An arginine on a strand of the target, a nuclear transport factor 2 family protein, gave this site a prominent positive charge. The rest of that strand, the N-terminal segment and part of a helix made up most of the remaining surface.

Target sequence: MSILEIPAPIRRYLHADASLELAQFSDCFTADAEVRDEGRTIHGVDAIVEWKRASRARYDYRVHPQSVARRGDTVTMQARVSGSFKGSPVDLTYRFELRDDRISKLEIH

Starting minibinder (66 residues): MEVTLEEVKKLDAEFYVELPDGKIYRALYDSEDGYLVFYSEDEDETIYYFVNDEEELKGYRYFLIN

Predicted starting complex, target first:
Amino acid sequence: MSILEIPAPIRRYLHADASLELAQFSDCFTADAEVRDEGRTIHGVDAIVEWKRASRARYDYRVHPQSVARRGDTVTMQARVSGSFKGSPVDLTYRFELRDDRISKLEIH
Amino acid sequence: MEVTLEEVKKLDAEFYVELPDGKIYRALYDSEDGYLVFYSEDEDETIYYFVNDEEELKGYRYFLIN
């Protein structure tokens, strides 16, 4: 994956997620960031770390970007997610909002 | 000037890629991860596409930038 085509905080998120280095999320997200996933909203970087740790404990998966669209501070990534879960592989849309070179909001559909 | 897929994999610069539907994009080959990356850009939005399927890449045409 080329680092030049994906904004830096999103690259850091993808690397931290893939490597399970979840303490690195403080460098990826704003402290007050929100994640919306599966109809739930997770608020704050500490809760987001816990959300990702729980997800990785339940599933073994990889995220493969297929396209990344940037419009100002909004970044939309189409990704194929493959792994040990039922329904793999699945195509998901990641919608990021950036603030201060960090992710302030992430919505996954 | 049209070049081959093997030539662009070694090219450390941007080039043009033409897809089978005739659309042409500025592109770069990421030799570290093995992806062709091409993009479209207008005033408001930039979109990057990532392709690593060798059969798909062989179906594209590649041109040096004049």

All structures and binding effects described here were predicted by computation, and none was measured.

At the start, the binder's fourth strand paired with the target: Thr46, Tyr48 and Phe50 made backbone hydrogen bonds to target Arg70, Val68 and Gln66, respectively. Binder Asp44 formed a salt bridge with target Arg71. Below, residues belong to the binder unless marked as the target's.

In round 1, the Asp33Tyr and Ile47Phe variant was predicted to bind far less tightly than the starting design. Loop residue Asp33 had rested against target Met1, and Ile47, on the pairing strand, against target Ala69. The variant could not be placed reliably, so neither aromatic ring could be blamed, and both were dropped.

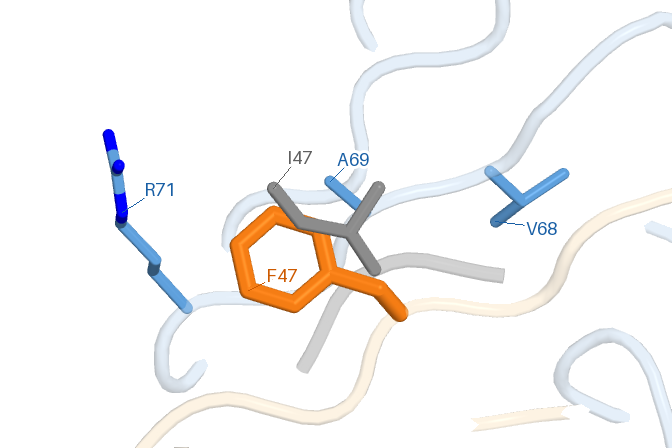
Ile47Phe near target Val68, Ala69 and Arg71, with the old side chain gray, the new one orange and target residues blue. These views use one predicted model apiece and draw its polar contacts as dashes; the description keeps to bonds found in a majority of the models.

Taken together, Tyr35Met, Thr46Asp and Phe50Met in round 2 appeared to disfavor predicted binding strongly and were discarded. Tyr35 had touched target Met1, and Phe50 had covered target Glu5, Ile6, Ser67 and Val68. No dependable complex emerged. Losing the Phe50 ring may have hurt, as may putting aspartate, a poor strand former, in the pairing strand.

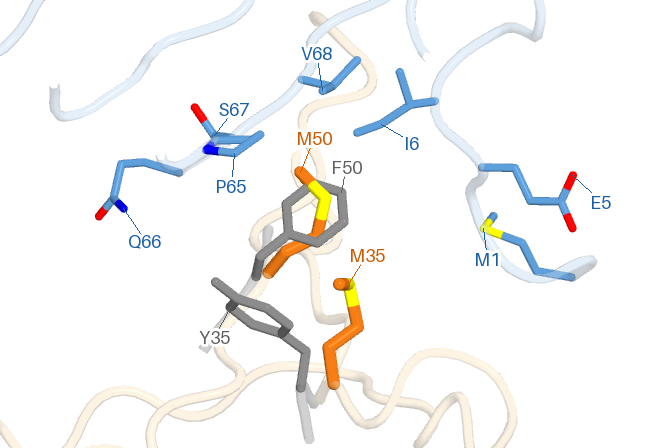
Phe50Met and Tyr35Met with target Met1, Glu5, Ile6 and Pro65 to Val68.

With Leu28Ala and Glu43Asp in round 3, computed binding came out about equal to the running best, which was retained. Neither the second-strand position 28 nor the loop position 43 held a lasting target contact before or after, although the binder shifted.

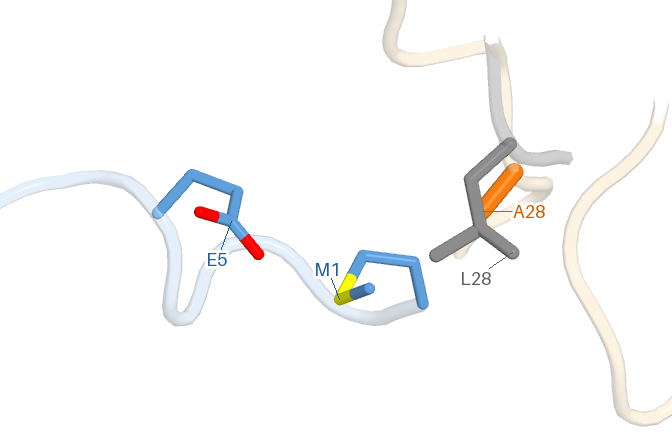
Leu28Ala with target Met1 and Glu5.

Carrying Asp33Phe, Tyr35Lys and Phe38Tyr, the modelled complex of round 4 appeared more stable, and this design became the running best. The binder moved, and position 33 exchanged target Met1 for target Leu14, a hydrophobic helix residue suited to a phenyl ring. On the third strand, Lys35 lost the contact with target Met1, and position 38 stayed out of contact. Tyr48 gained a hydrogen bond to the backbone of target Glu5. No mutation could be credited separately.

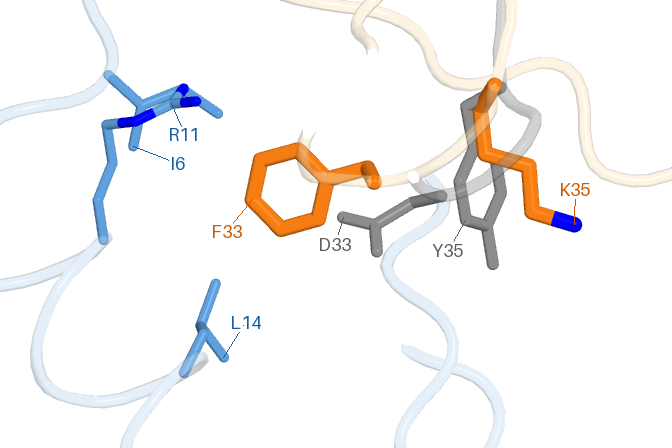
Asp33Phe and Tyr35Lys near target Ile6, Arg11 and Leu14, with the old binder laid onto the new pose.

In round 5, the Glu14Arg and Val37Tyr variant was predicted to bind less tightly than the running best and was set aside. Loop position 14 moved from target Ile3 to Leu4. On the third strand, Val37 had met target Leu4, whereas Tyr37 lay against target Ile6 and hydrogen-bonded to its backbone. The added bond brought no net benefit.

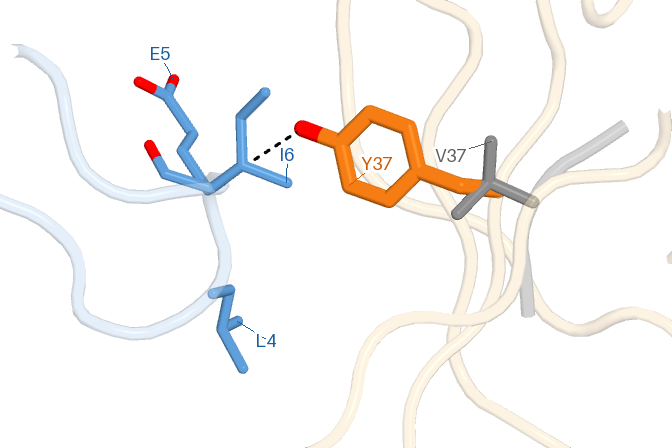
Val37Tyr beside target Leu4, Glu5 and Ile6.

As a pair, Phe33Ala and Tyr48Met in round 6 appeared neutral for predicted binding and were not adopted. Ala33 lost target Leu14. Met48 gave up target Ile6 and the hydrogen bond to target Glu5, but kept the backbone pairing. New contacts from Tyr49 and Phe50 to target Ser67 may have compensated.

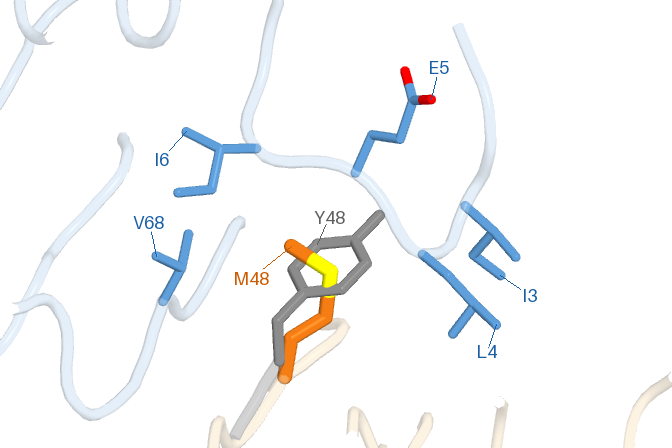
Tyr48Met among target Ile3 to Ile6 and Val68.

With Val37Phe alone in round 7, computed binding came out weaker, so valine stayed. The ring gave up valine's contact with target Leu4 and only grazed target Ile6, suggesting a poor fit for a large side chain.

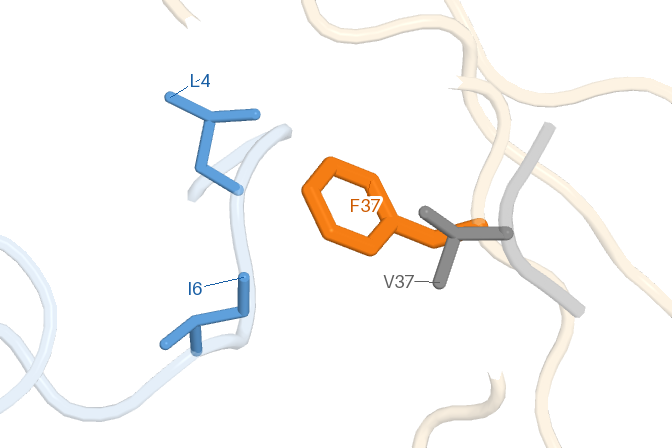
Val37Phe near target Leu4 and Ile6.

Carrying Asp44Gly and Phe50Tyr, the modelled complex of round 8 appeared less stable than the running best, and neither mutation was kept. Glycine removed the loop's Asp44 salt bridge to target Arg71, although Glu43 gained a backbone hydrogen bond to that arginine. Tyr50 preserved the strand pairing but no longer packed against target Gln66 and Val68. Either loss could have mattered.

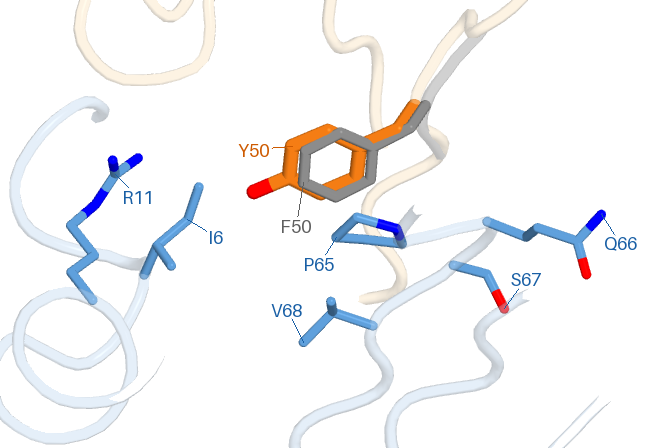
Phe50Tyr with target Ile6, Arg11 and Pro65 to Val68.

In round 9, the Ala27Met, Phe33Tyr and Asp44Tyr variant was predicted to bind less tightly and was dropped. Position 27 remained out of contact, Tyr33 sat on target Leu4 instead of Leu14, and Tyr44 merely brushed target Arg71, without a salt bridge. Tyr48 and Phe50 also lost target Ile6, so both charge pairing and packing seemed to suffer.

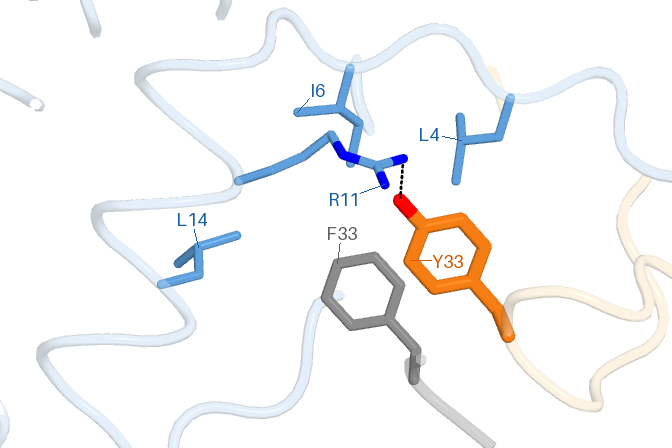
Phe33Tyr with target Leu4, Ile6, Arg11 and Leu14.

Taken together, Phe33Ile and Glu45Asp in round 10 appeared to disfavor predicted binding heavily and were rejected. Phe33 had touched target Leu14, while loop residue Glu45 had lain against target Ala69 and formed a salt bridge with target Arg71. The shorter aspartate might not have reached as well, but there was no trustworthy structure to check.

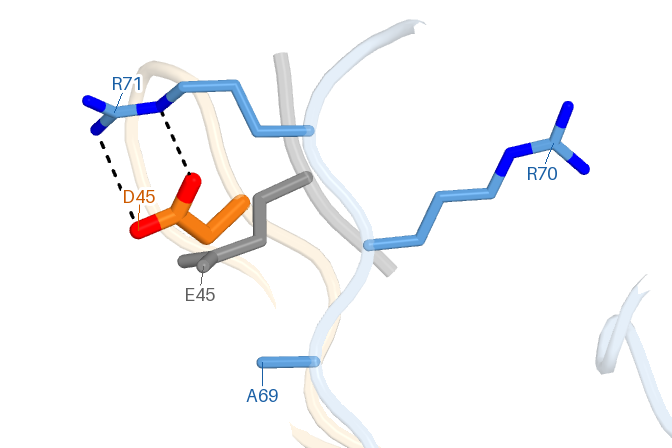
Glu45Asp beside target Ala69, Arg70 and Arg71.

With Val37Ile and Ile47Thr in round 11, computed binding came out stronger, and both were carried forward. Ile37 no longer held target Leu4 consistently, and Thr47 kept the contact with target Ala69. Elsewhere, Glu14 gained target Leu4 and Tyr48 gained target Pro7. Both new residues are beta-branched and suit strands, so the benefit may have come from subtly different seating.

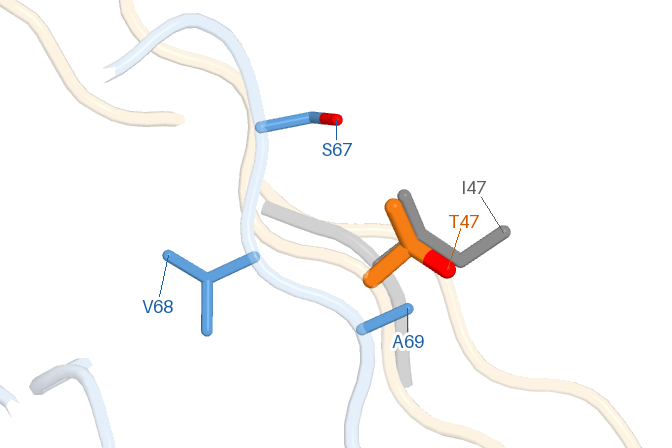
Ile47Thr beside target Ser67, Val68 and Ala69.

Carrying Gly59Lys, the modelled complex of round 12 appeared far less stable, so glycine remained. This position in the second helix had no lasting target contact in either form. Yet Asp30 and Glu32 lost their salt bridges to target Arg11, and Glu14 lost target Leu4, which suggested an indirect effect through the binder's fold.

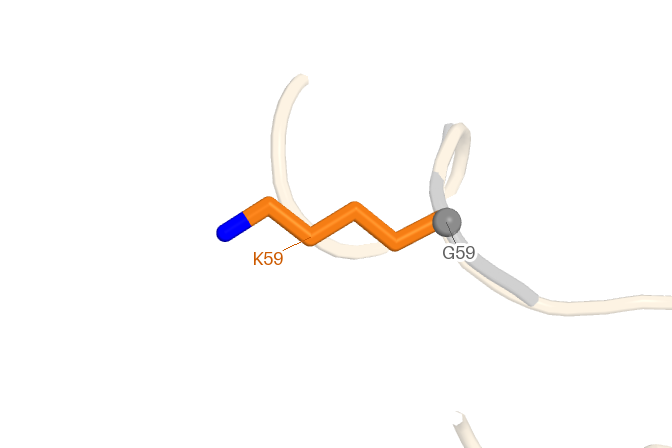
Gly59Lys, with the old binder laid onto the new pose and no target residue near enough to draw.

In round 13, the Glu41Asp variant was predicted to bind about as tightly as the running best and was not taken up. This third-strand position went from skimming target Ile3 to resting against it, with no evident benefit.

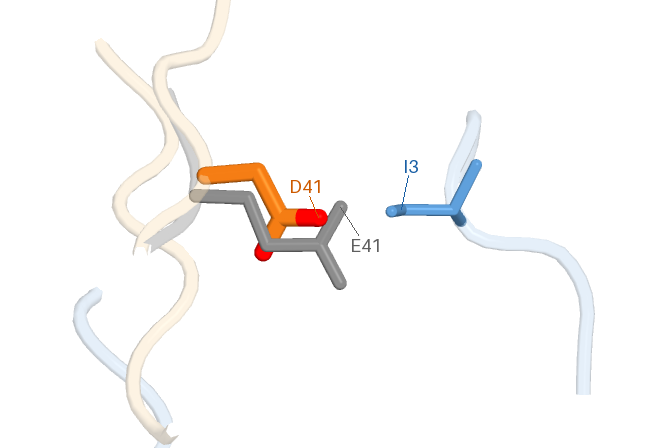
Glu41Asp next to target Ile3.

As a set, Phe33Glu, Thr46Glu and Thr47Val in round 14 appeared to disfavor predicted binding strongly and were discarded. Phe33 had by then been lying against target Ile6, Arg11 and Leu14, and Glu33 held none of them. The binder shifted, and the salt bridges to target Arg11 disappeared. Positions 46 and 47 kept their contacts, making a charge at the largely hydrophobic patch a plausible but unproven cause.

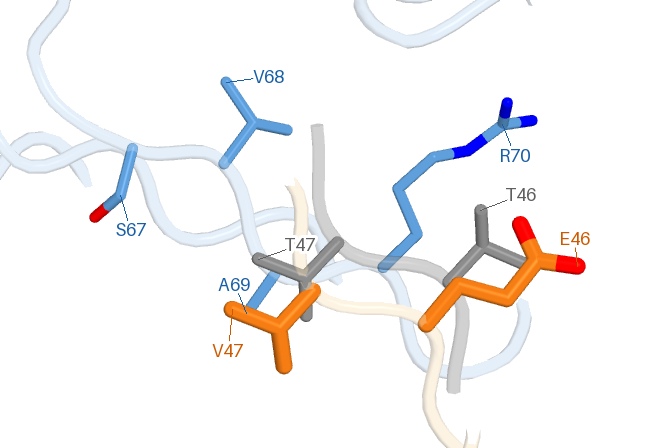
Thr46Glu and Thr47Val along target Ser67 to Arg70.

With Tyr39Arg in round 15, computed binding came out stronger, giving a new running best. Both side chains leaned on target Leu4 from the third strand, and Glu14 gained a hydrogen bond to that leucine's backbone. Arginine may have helped position Glu14 while its aliphatic stem preserved the packing.

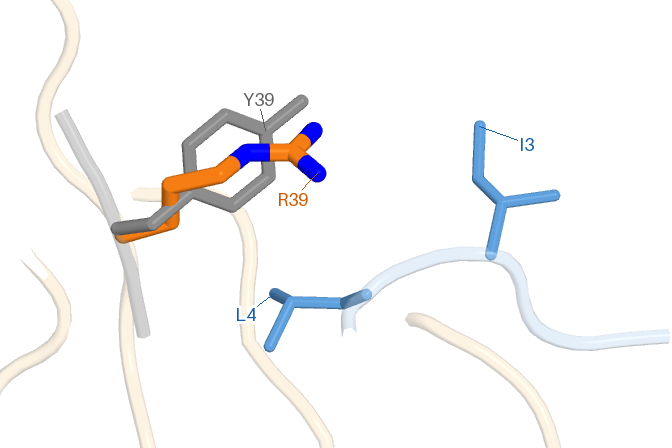
Tyr39Arg beside target Ile3 and Leu4.

Carrying Ile37Leu, the modelled complex of round 16 appeared far less stable, and isoleucine was kept. Ile37 had only brushed target Leu4, whereas Leu37 pressed on target Ile6, and Glu32 lost its hydrogen bond to target His15. Like tyrosine and phenylalanine here, leucine lacked beta-branching and reached toward target Ile6, perhaps unsettling nearby contacts.

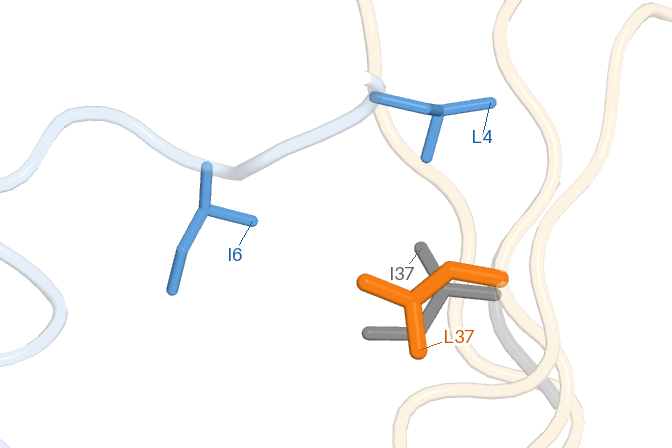
Ile37Leu near target Leu4 and Ile6.

The best design overall came from round 15 and was predicted to bind far better than the start. It carried Asp33Phe, Tyr35Lys, Val37Ile, Phe38Tyr, Tyr39Arg and Ile47Thr.

Final sequence: MEVTLEEVKKLDAEFYVELPDGKIYRALYDSEFGKLIYRSEDEDETTYYFVNDEEELKGYRYFLIN

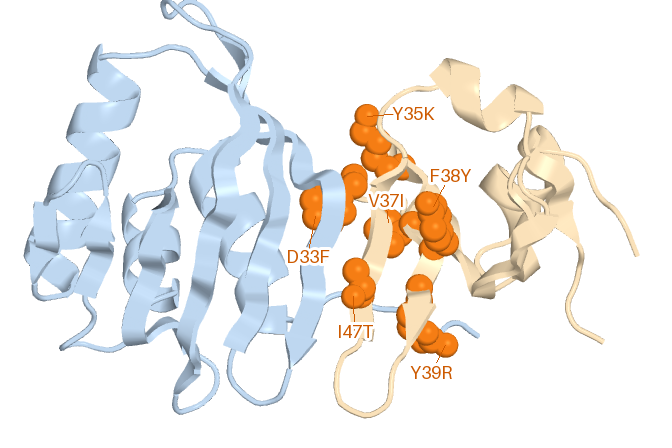
The final complex, with the target pale blue, the binder pale orange and side chains that differ from the start as orange spheres.

For this target, the predictions favored a binder strand paired through positions 46, 48 and 50, with Tyr48 and Phe50 covering target Ile6 and Val68. They favored acidic residues on both flanks: Asp44 and Glu45 for target Arg71, and Asp30 and Glu32 for target Arg11. Phenylalanine at 33 suited the patch around target Leu14, although alanine there was tolerated alongside methionine at 48. Around target Leu4, the preferred combination was Glu14, Arg39 and a beta-branched residue at 37. The predictions disfavored leucine or aromatics at 37 and lysine in place of Gly59, as well as replacements of Asp44, Glu45 or Phe50, though these last were tested only with other mutations.